Target, a type II toxin-antitoxin system RelE/ParE family toxin from Candidatus Wolfebacteria: MYKIVYTKVFERDFKKLDNSIAKRILDKISELAQNPHNIELLKHSPKDLPNLCKLRMGDWRILFWTDFKNKIITLYAVEHRSKIYRNLE

Starting nanobody: QVQLQESGGGLVQAGGSLRLSCAASGNTSDIYFMGWYRQAPGKEREFVAAISKLGTTVYADSVKGRFTISRDNAKNTVYLQMNSLKPEDTAVYYCASDNGAYWGQGTQVTVSS

Predicted structure:
């Protein structure tokens, strides 16, 4: 089971979500911690955020890093796909 | 390395209130989410509420507006204030941390009509 590390950016994003989306995000994080499947590397990660991964959940994306050796997932952000289209595709 | 201990369960009339507590001990510095799940006889365990280290809350739809989760980080304790209780709230309530990495033993809540 992977250890989840939460960042301030993730918490800021998570705080803005309506309750139903937040609950679905929590369920996805639990699934990810048990088995990090269906993850994708971002095509054009920013220089200061290299190797950022995404997991899709409806119109939302969870952005994170995975350390497979130490079994750590670091949650960076939660964004609507329309924002990702403009910023981090 | 985390132990969770629930308290505050009991028997209450419909429309009544109860407050559950969950104290965490052990290596608690890394606990980000704490929350509550419940399991009625013959049913799967279901999510009730969670609260982050910074106070952001999430509720199941069935309890939103009636239950309030809160957290005292200094005491490593999470609370669930349950108001307007209904017979369908009858279950064993489990404290959980970090998306179910750690579980308490459970406390029974019984709501009579």

The nanobody sat against helices bearing the target's E11, F14, K23, L26 and S30, and a strand bearing K3 and Y6. Residues are numbered sequentially along each chain, not by an antibody scheme. All structures and changes in binding were computed, not measured.

## Design 1

The mutation was S to E at position 52, in CDR2, where serine hydrogen-bonded to target E11. Introduced into this binder, it was a predicted setback for binding. The glutamate lay against target F14, and binder Y32 and T56 also lost their hydrogen bonds to E11. Repulsion between carboxylates probably disrupted the network.

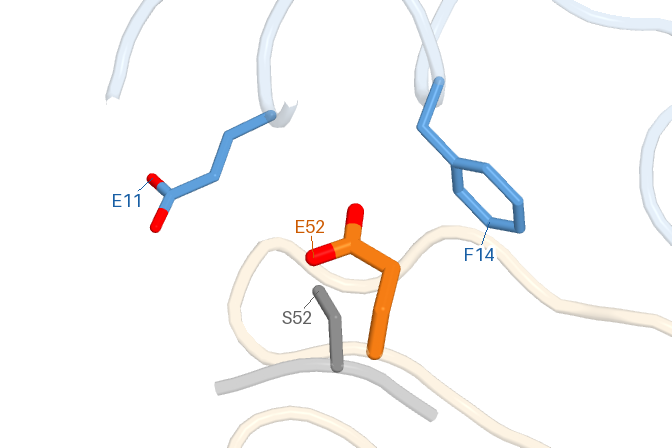
S to E at position 52 near target E11 and F14, with the old side chain gray, the new one orange and target residues blue. Here and below, any dashes link polar atoms that lie close in one sampled model; some don't hold up in repeat predictions, and the text doesn't count them.

## Design 2

CDR2 received S to Y at position 52, L to F at 54 and T to N at 56. All the original residues contacted target E11, and T56 also touched F14 and K15. The predicted outcome for target engagement was a large loss. No reliable pose emerged; larger side chains may have crowded E11.

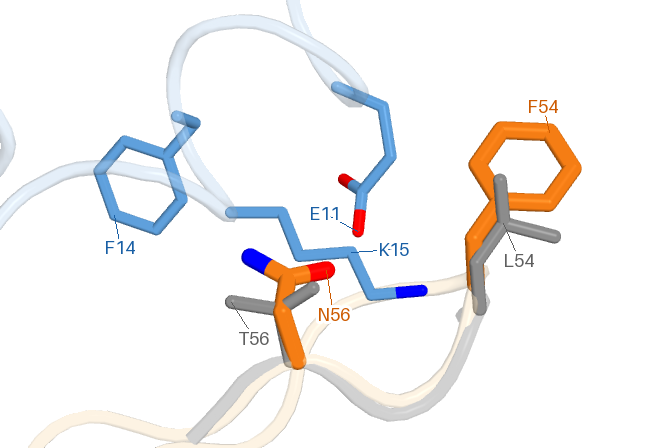
T to N at 56 and L to F at 54, overlaid on the earlier pose beside target E11, F14 and K15.

## Design 3

This design combined L to R at position 54 and T to S at 56, both beside target E11, with V to I at 58, which nestled among target F14, A22, K23 and L26. The computed effect was much weaker binding. The complex could not be placed with confidence. Serine kept a hydroxyl and isoleucine stayed hydrophobic, so shape may have mattered, although the arginine could equally have been responsible.

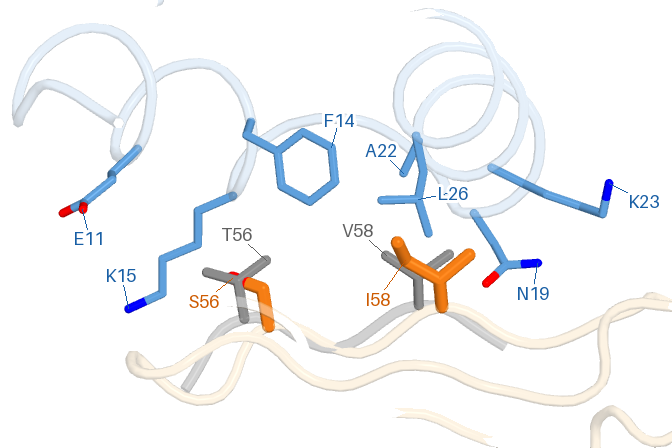
V to I at 58 and T to S at 56, with target E11, F14, K23 and L26.

## Design 4

The mutations were Y to M at position 32, S to F at 52 and T to P at 56. Each original hydroxyl bonded to target E11, and Y32, in CDR1, also rested against target Y6. Together they were predicted to impair binding severely. The pose became uncertain, plausibly because no replacement offered the carboxylate a donor.

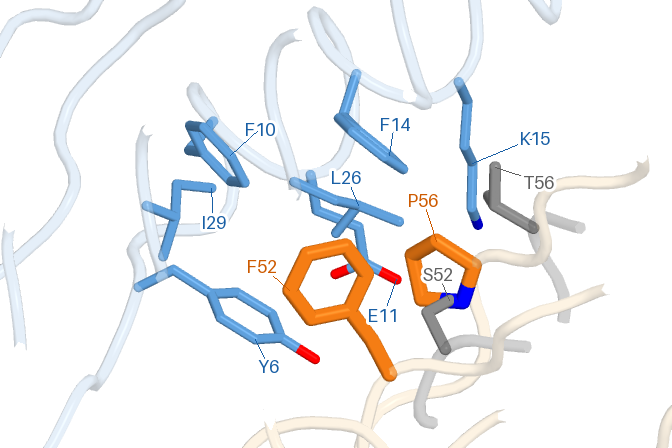
T to P at 56 and S to F at 52, near target E11, F14 and K15.

## Design 5

Y to W at position 32 and S to T at 52 altered partners of target E11, while V to A at 58 shortened a contact with target F14 and L26. The combination was a major predicted setback. No dependable pose formed. Donors remained, but perhaps in unsuitable geometry, and alanine may have left a cavity.

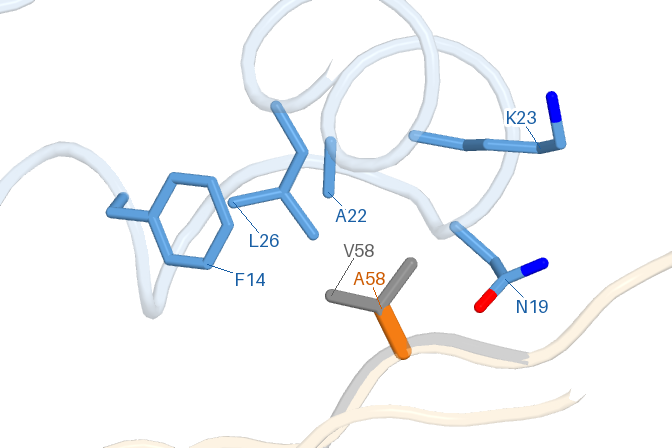
V to A at 58, overlaid on the earlier pose among target F14, A22, K23 and L26.

## Design 6

Y to L at position 32 and T to V at 56 replaced donors to target E11; T to I at 57 changed a residue that grazed target N19. The modelled outcome was a large loss of engagement. The binder found no clear placement. Valine mimics threonine's shape without its hydroxyl, and leucine lacks one too, so lost hydrogen bonds were a plausible cause.

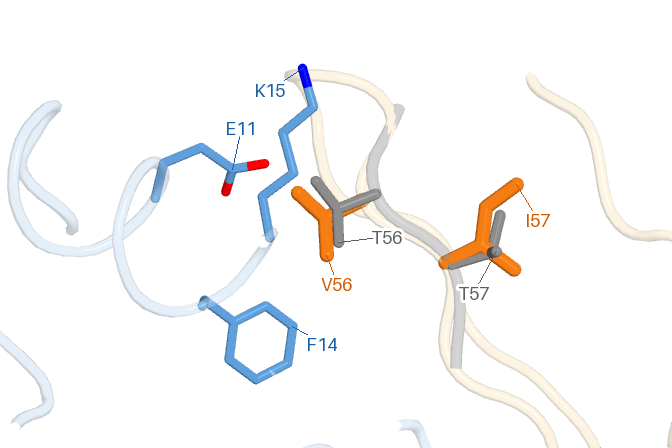
T to V at 56 and T to I at 57, overlaid on the earlier pose near target E11, F14 and K15.

## Design 7

S to G at position 52 and T to V at 56 changed hydroxyls directed at target E11, and V to G at 58 removed a side chain facing target F14. Binding was expected to become far weaker. No convincing complex appeared, probably because polar and hydrophobic contacts were stripped away together.

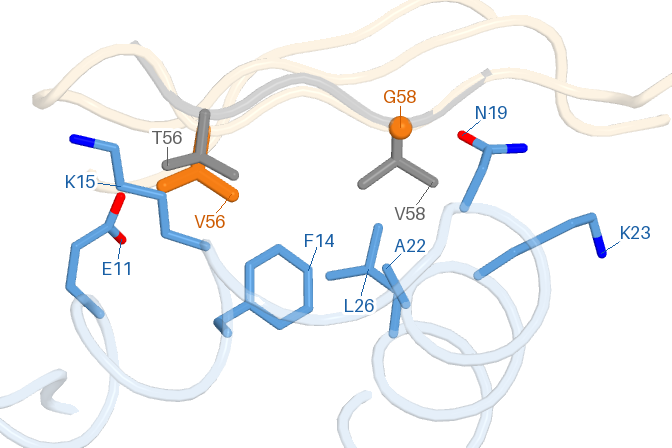
T to V at 56 and V to G at 58, overlaid on the earlier pose near target E11, F14 and L26.

## Design 8

CDR1 received Y to M at position 32, a partner of target Y6 and E11, and F to Y at 33, whose ring met target Y6, F14 and L26. The pair sharply impaired predicted binding. The pose was unresolved. Either losing a hydroxyl near E11 or adding one to a nonpolar patch could have been costly.

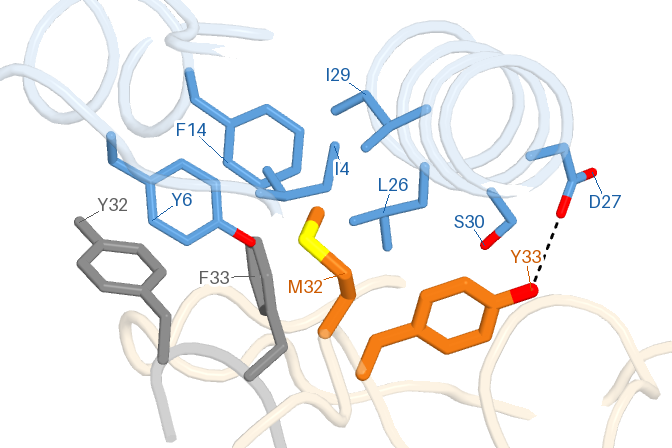
F to Y at 33 and Y to M at 32, with target Y6, F14 and L26.

## Design 9

The mutation was A to S at position 101, in CDR3, where alanine leaned on target M1. It was a roughly neutral change for predicted binding and was not kept. Serine only brushed M1, suggesting that this peripheral contact contributed little.

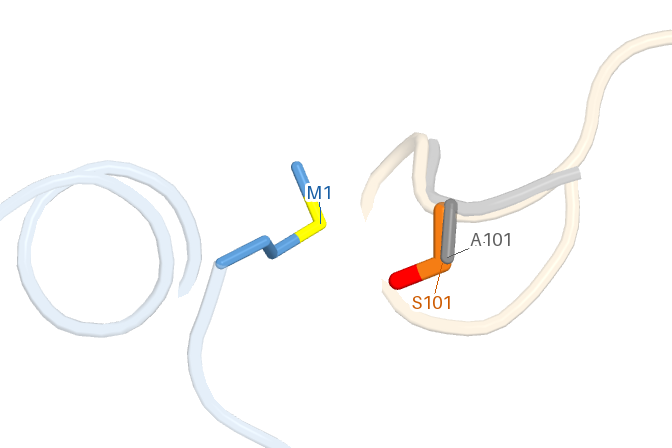
A to S at 101 beside target M1.

## Design 10

This design joined F to Y at position 33, T to Y at 56 and V to I at 58. All the original residues touched target F14, and T56 also bonded to E11. The predicted outcome was a steep loss. No trustworthy pose remained; enlarging every side chain may have overfilled the space around F14.

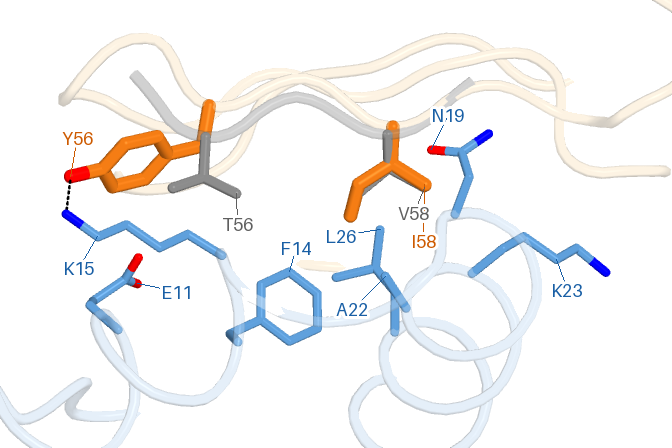
V to I at 58 and T to Y at 56, around target E11, F14 and L26.

## Design 11

CDR3 received N to V at position 99, which touched and made a backbone hydrogen bond to target S30, and A to Q at 101, beside target M1. The computed effect was stronger binding, and this design became the current lead. V99 kept the backbone bond and also reached target I29, while Q101 skimmed M1 and K3; binder T56 slipped off target K15. The added hydrophobic contact may have helped, but neither mutation was tested alone.

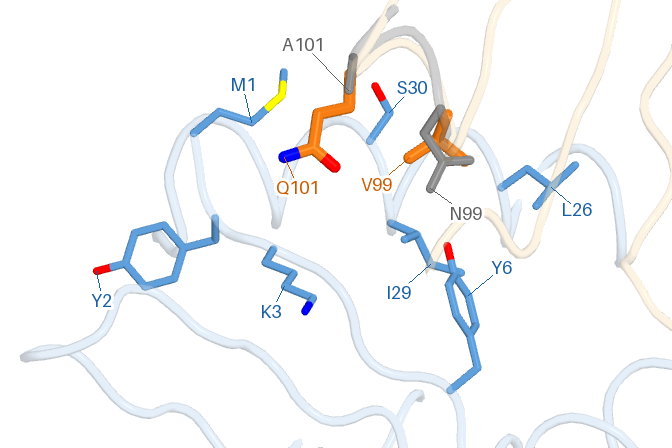
N to V at 99 and A to Q at 101, with target M1, K3, I29 and S30.

## Design 12

The current lead received D to S at position 98 and G to A at 100, residues in light contact with target Y6 and M1 respectively. The pair impaired predicted binding and was dropped. Neither replacement touched the target steadily, and binder K64 lost contact with target N19. CDR3 may have shifted, though the contacts gave no clear explanation.

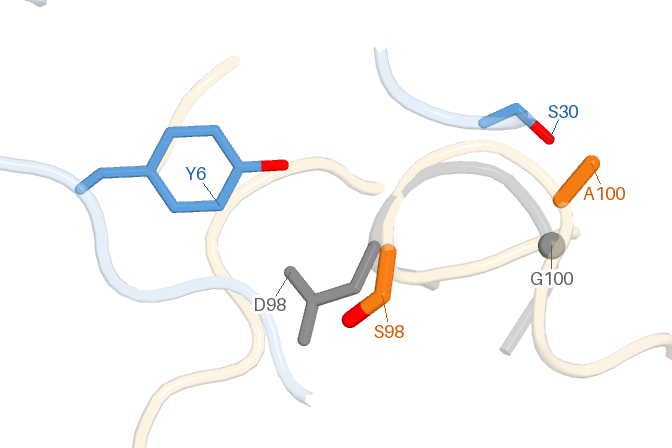
D to S at 98 and G to A at 100, near target Y6 and S30.

## Design 13

S to F at position 29 and M to L at 34 altered CDR1 residues with no steady target contact; L to Y at 54 altered one resting on target E11. The set was a predicted improvement and became the current lead. Y54 still covered E11, F29 and L34 made no lasting target contact, and binder T56 regained target K15. The ring may have covered E11 better, or the other mutations may have steadied CDR1.

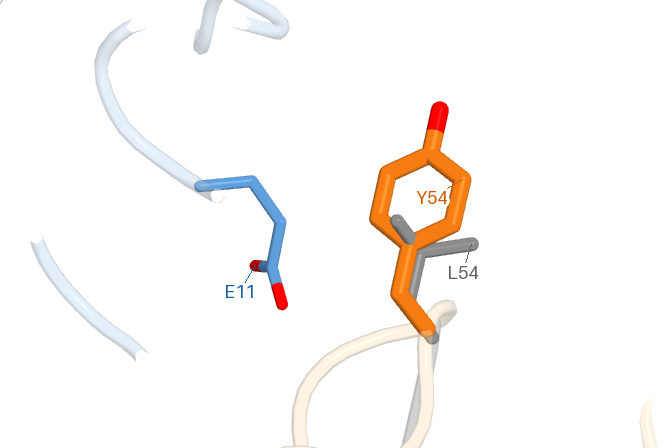
L to Y at 54 against target E11.

## Design 14

The mutations were D to Y at position 30, T to R at 56 and Y to K at 59. The original residues made, respectively, a salt bridge to target K3, a hydrogen bond to E11 and a backbone bond to N19. The predicted outcome was a large loss. K59 kept its backbone bond, but Y30 left the target, and R56 bonded to the backbone of target L17 instead of E11. Binder Y32 and S52 also released E11, and K64 left N19. Losing both the salt bridge and the E11 network probably explained the decline.

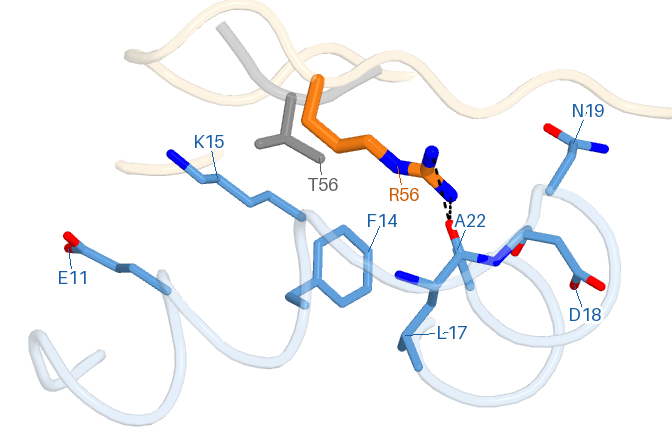
T to R at 56 near target E11, F14, K15 and L17.

## Design 15

Y to R at position 32 replaced a partner of target Y6 and E11, and Y to L at 59 changed a residue whose backbone bonded to target N19. Binding was predicted to become much weaker. The pose was unreliable. Arginine's charge, though complementary to E11, may not have compensated for tyrosine's ring and well-placed hydroxyl.

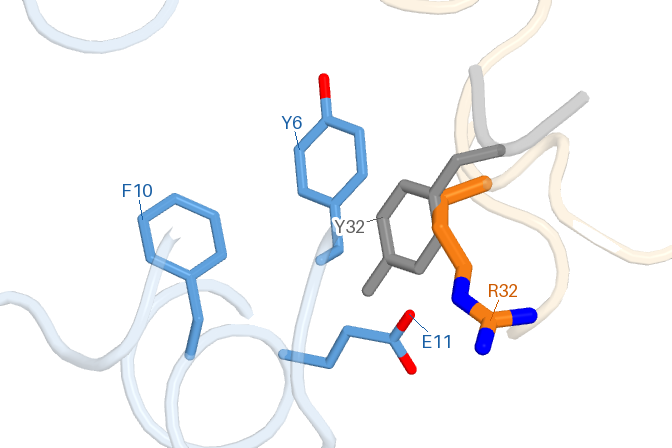
Y to R at 32 near target Y6, F10 and E11.

## Design 16

The mutation was G to K at position 100, where glycine lay just within reach of target M1. Introduced into the current lead, it improved predicted binding and was kept. Lysine only grazed target S30, but binder D98 now packed against and hydrogen-bonded to target Y6, and V99 reached target A33. The benefit therefore seemed indirect, perhaps from a reseated CDR3.

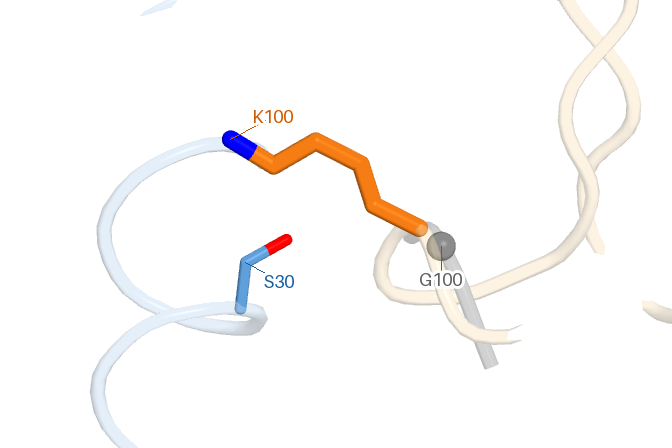
G to K at 100 near target S30.

## What the target favored

The best design carried the mutations of designs 11, 13 and 16, and was predicted to bind far better than the starting nanobody, in a confidently modelled pose.

Final sequence: QVQLQESGGGLVQAGGSLRLSCAASGNTFDIYFLGWYRQAPGKEREFVAAISKYGTTVYADSVKGRFTISRDNAKNTVYLQMNSLKPEDTAVYYCASDVKQYWGQGTQVTVSS

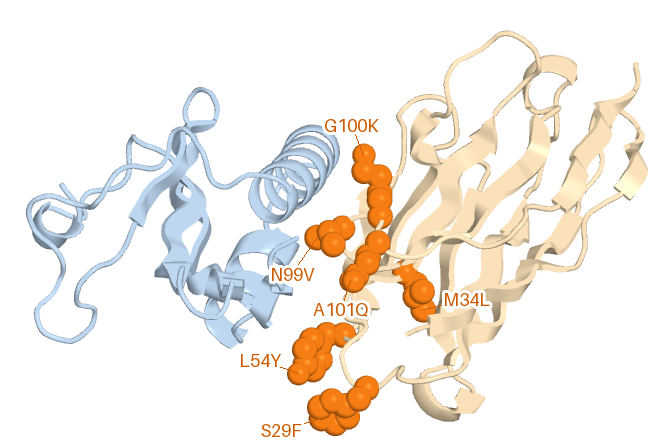
The final complex, with the target pale blue, the binder pale orange and the mutated side chains as orange spheres.

The predictions favored keeping the hydroxyls of binder Y32, S52 and T56 around target E11, the nonpolar F33 and V58 against target F14 and L26, and an acidic residue at binder position 30 opposite target K3. They also favored tyrosine at 54 over E11, and a CDR3 with aspartate at 98 for target Y6, valine at 99 for target I29 and A33, and lysine at 100. They disfavored an acid at 52, and combinations that removed donors to E11 or resized side chains around F14. Because most mutations came in groups, these preferences were firmer for patches than for single residues.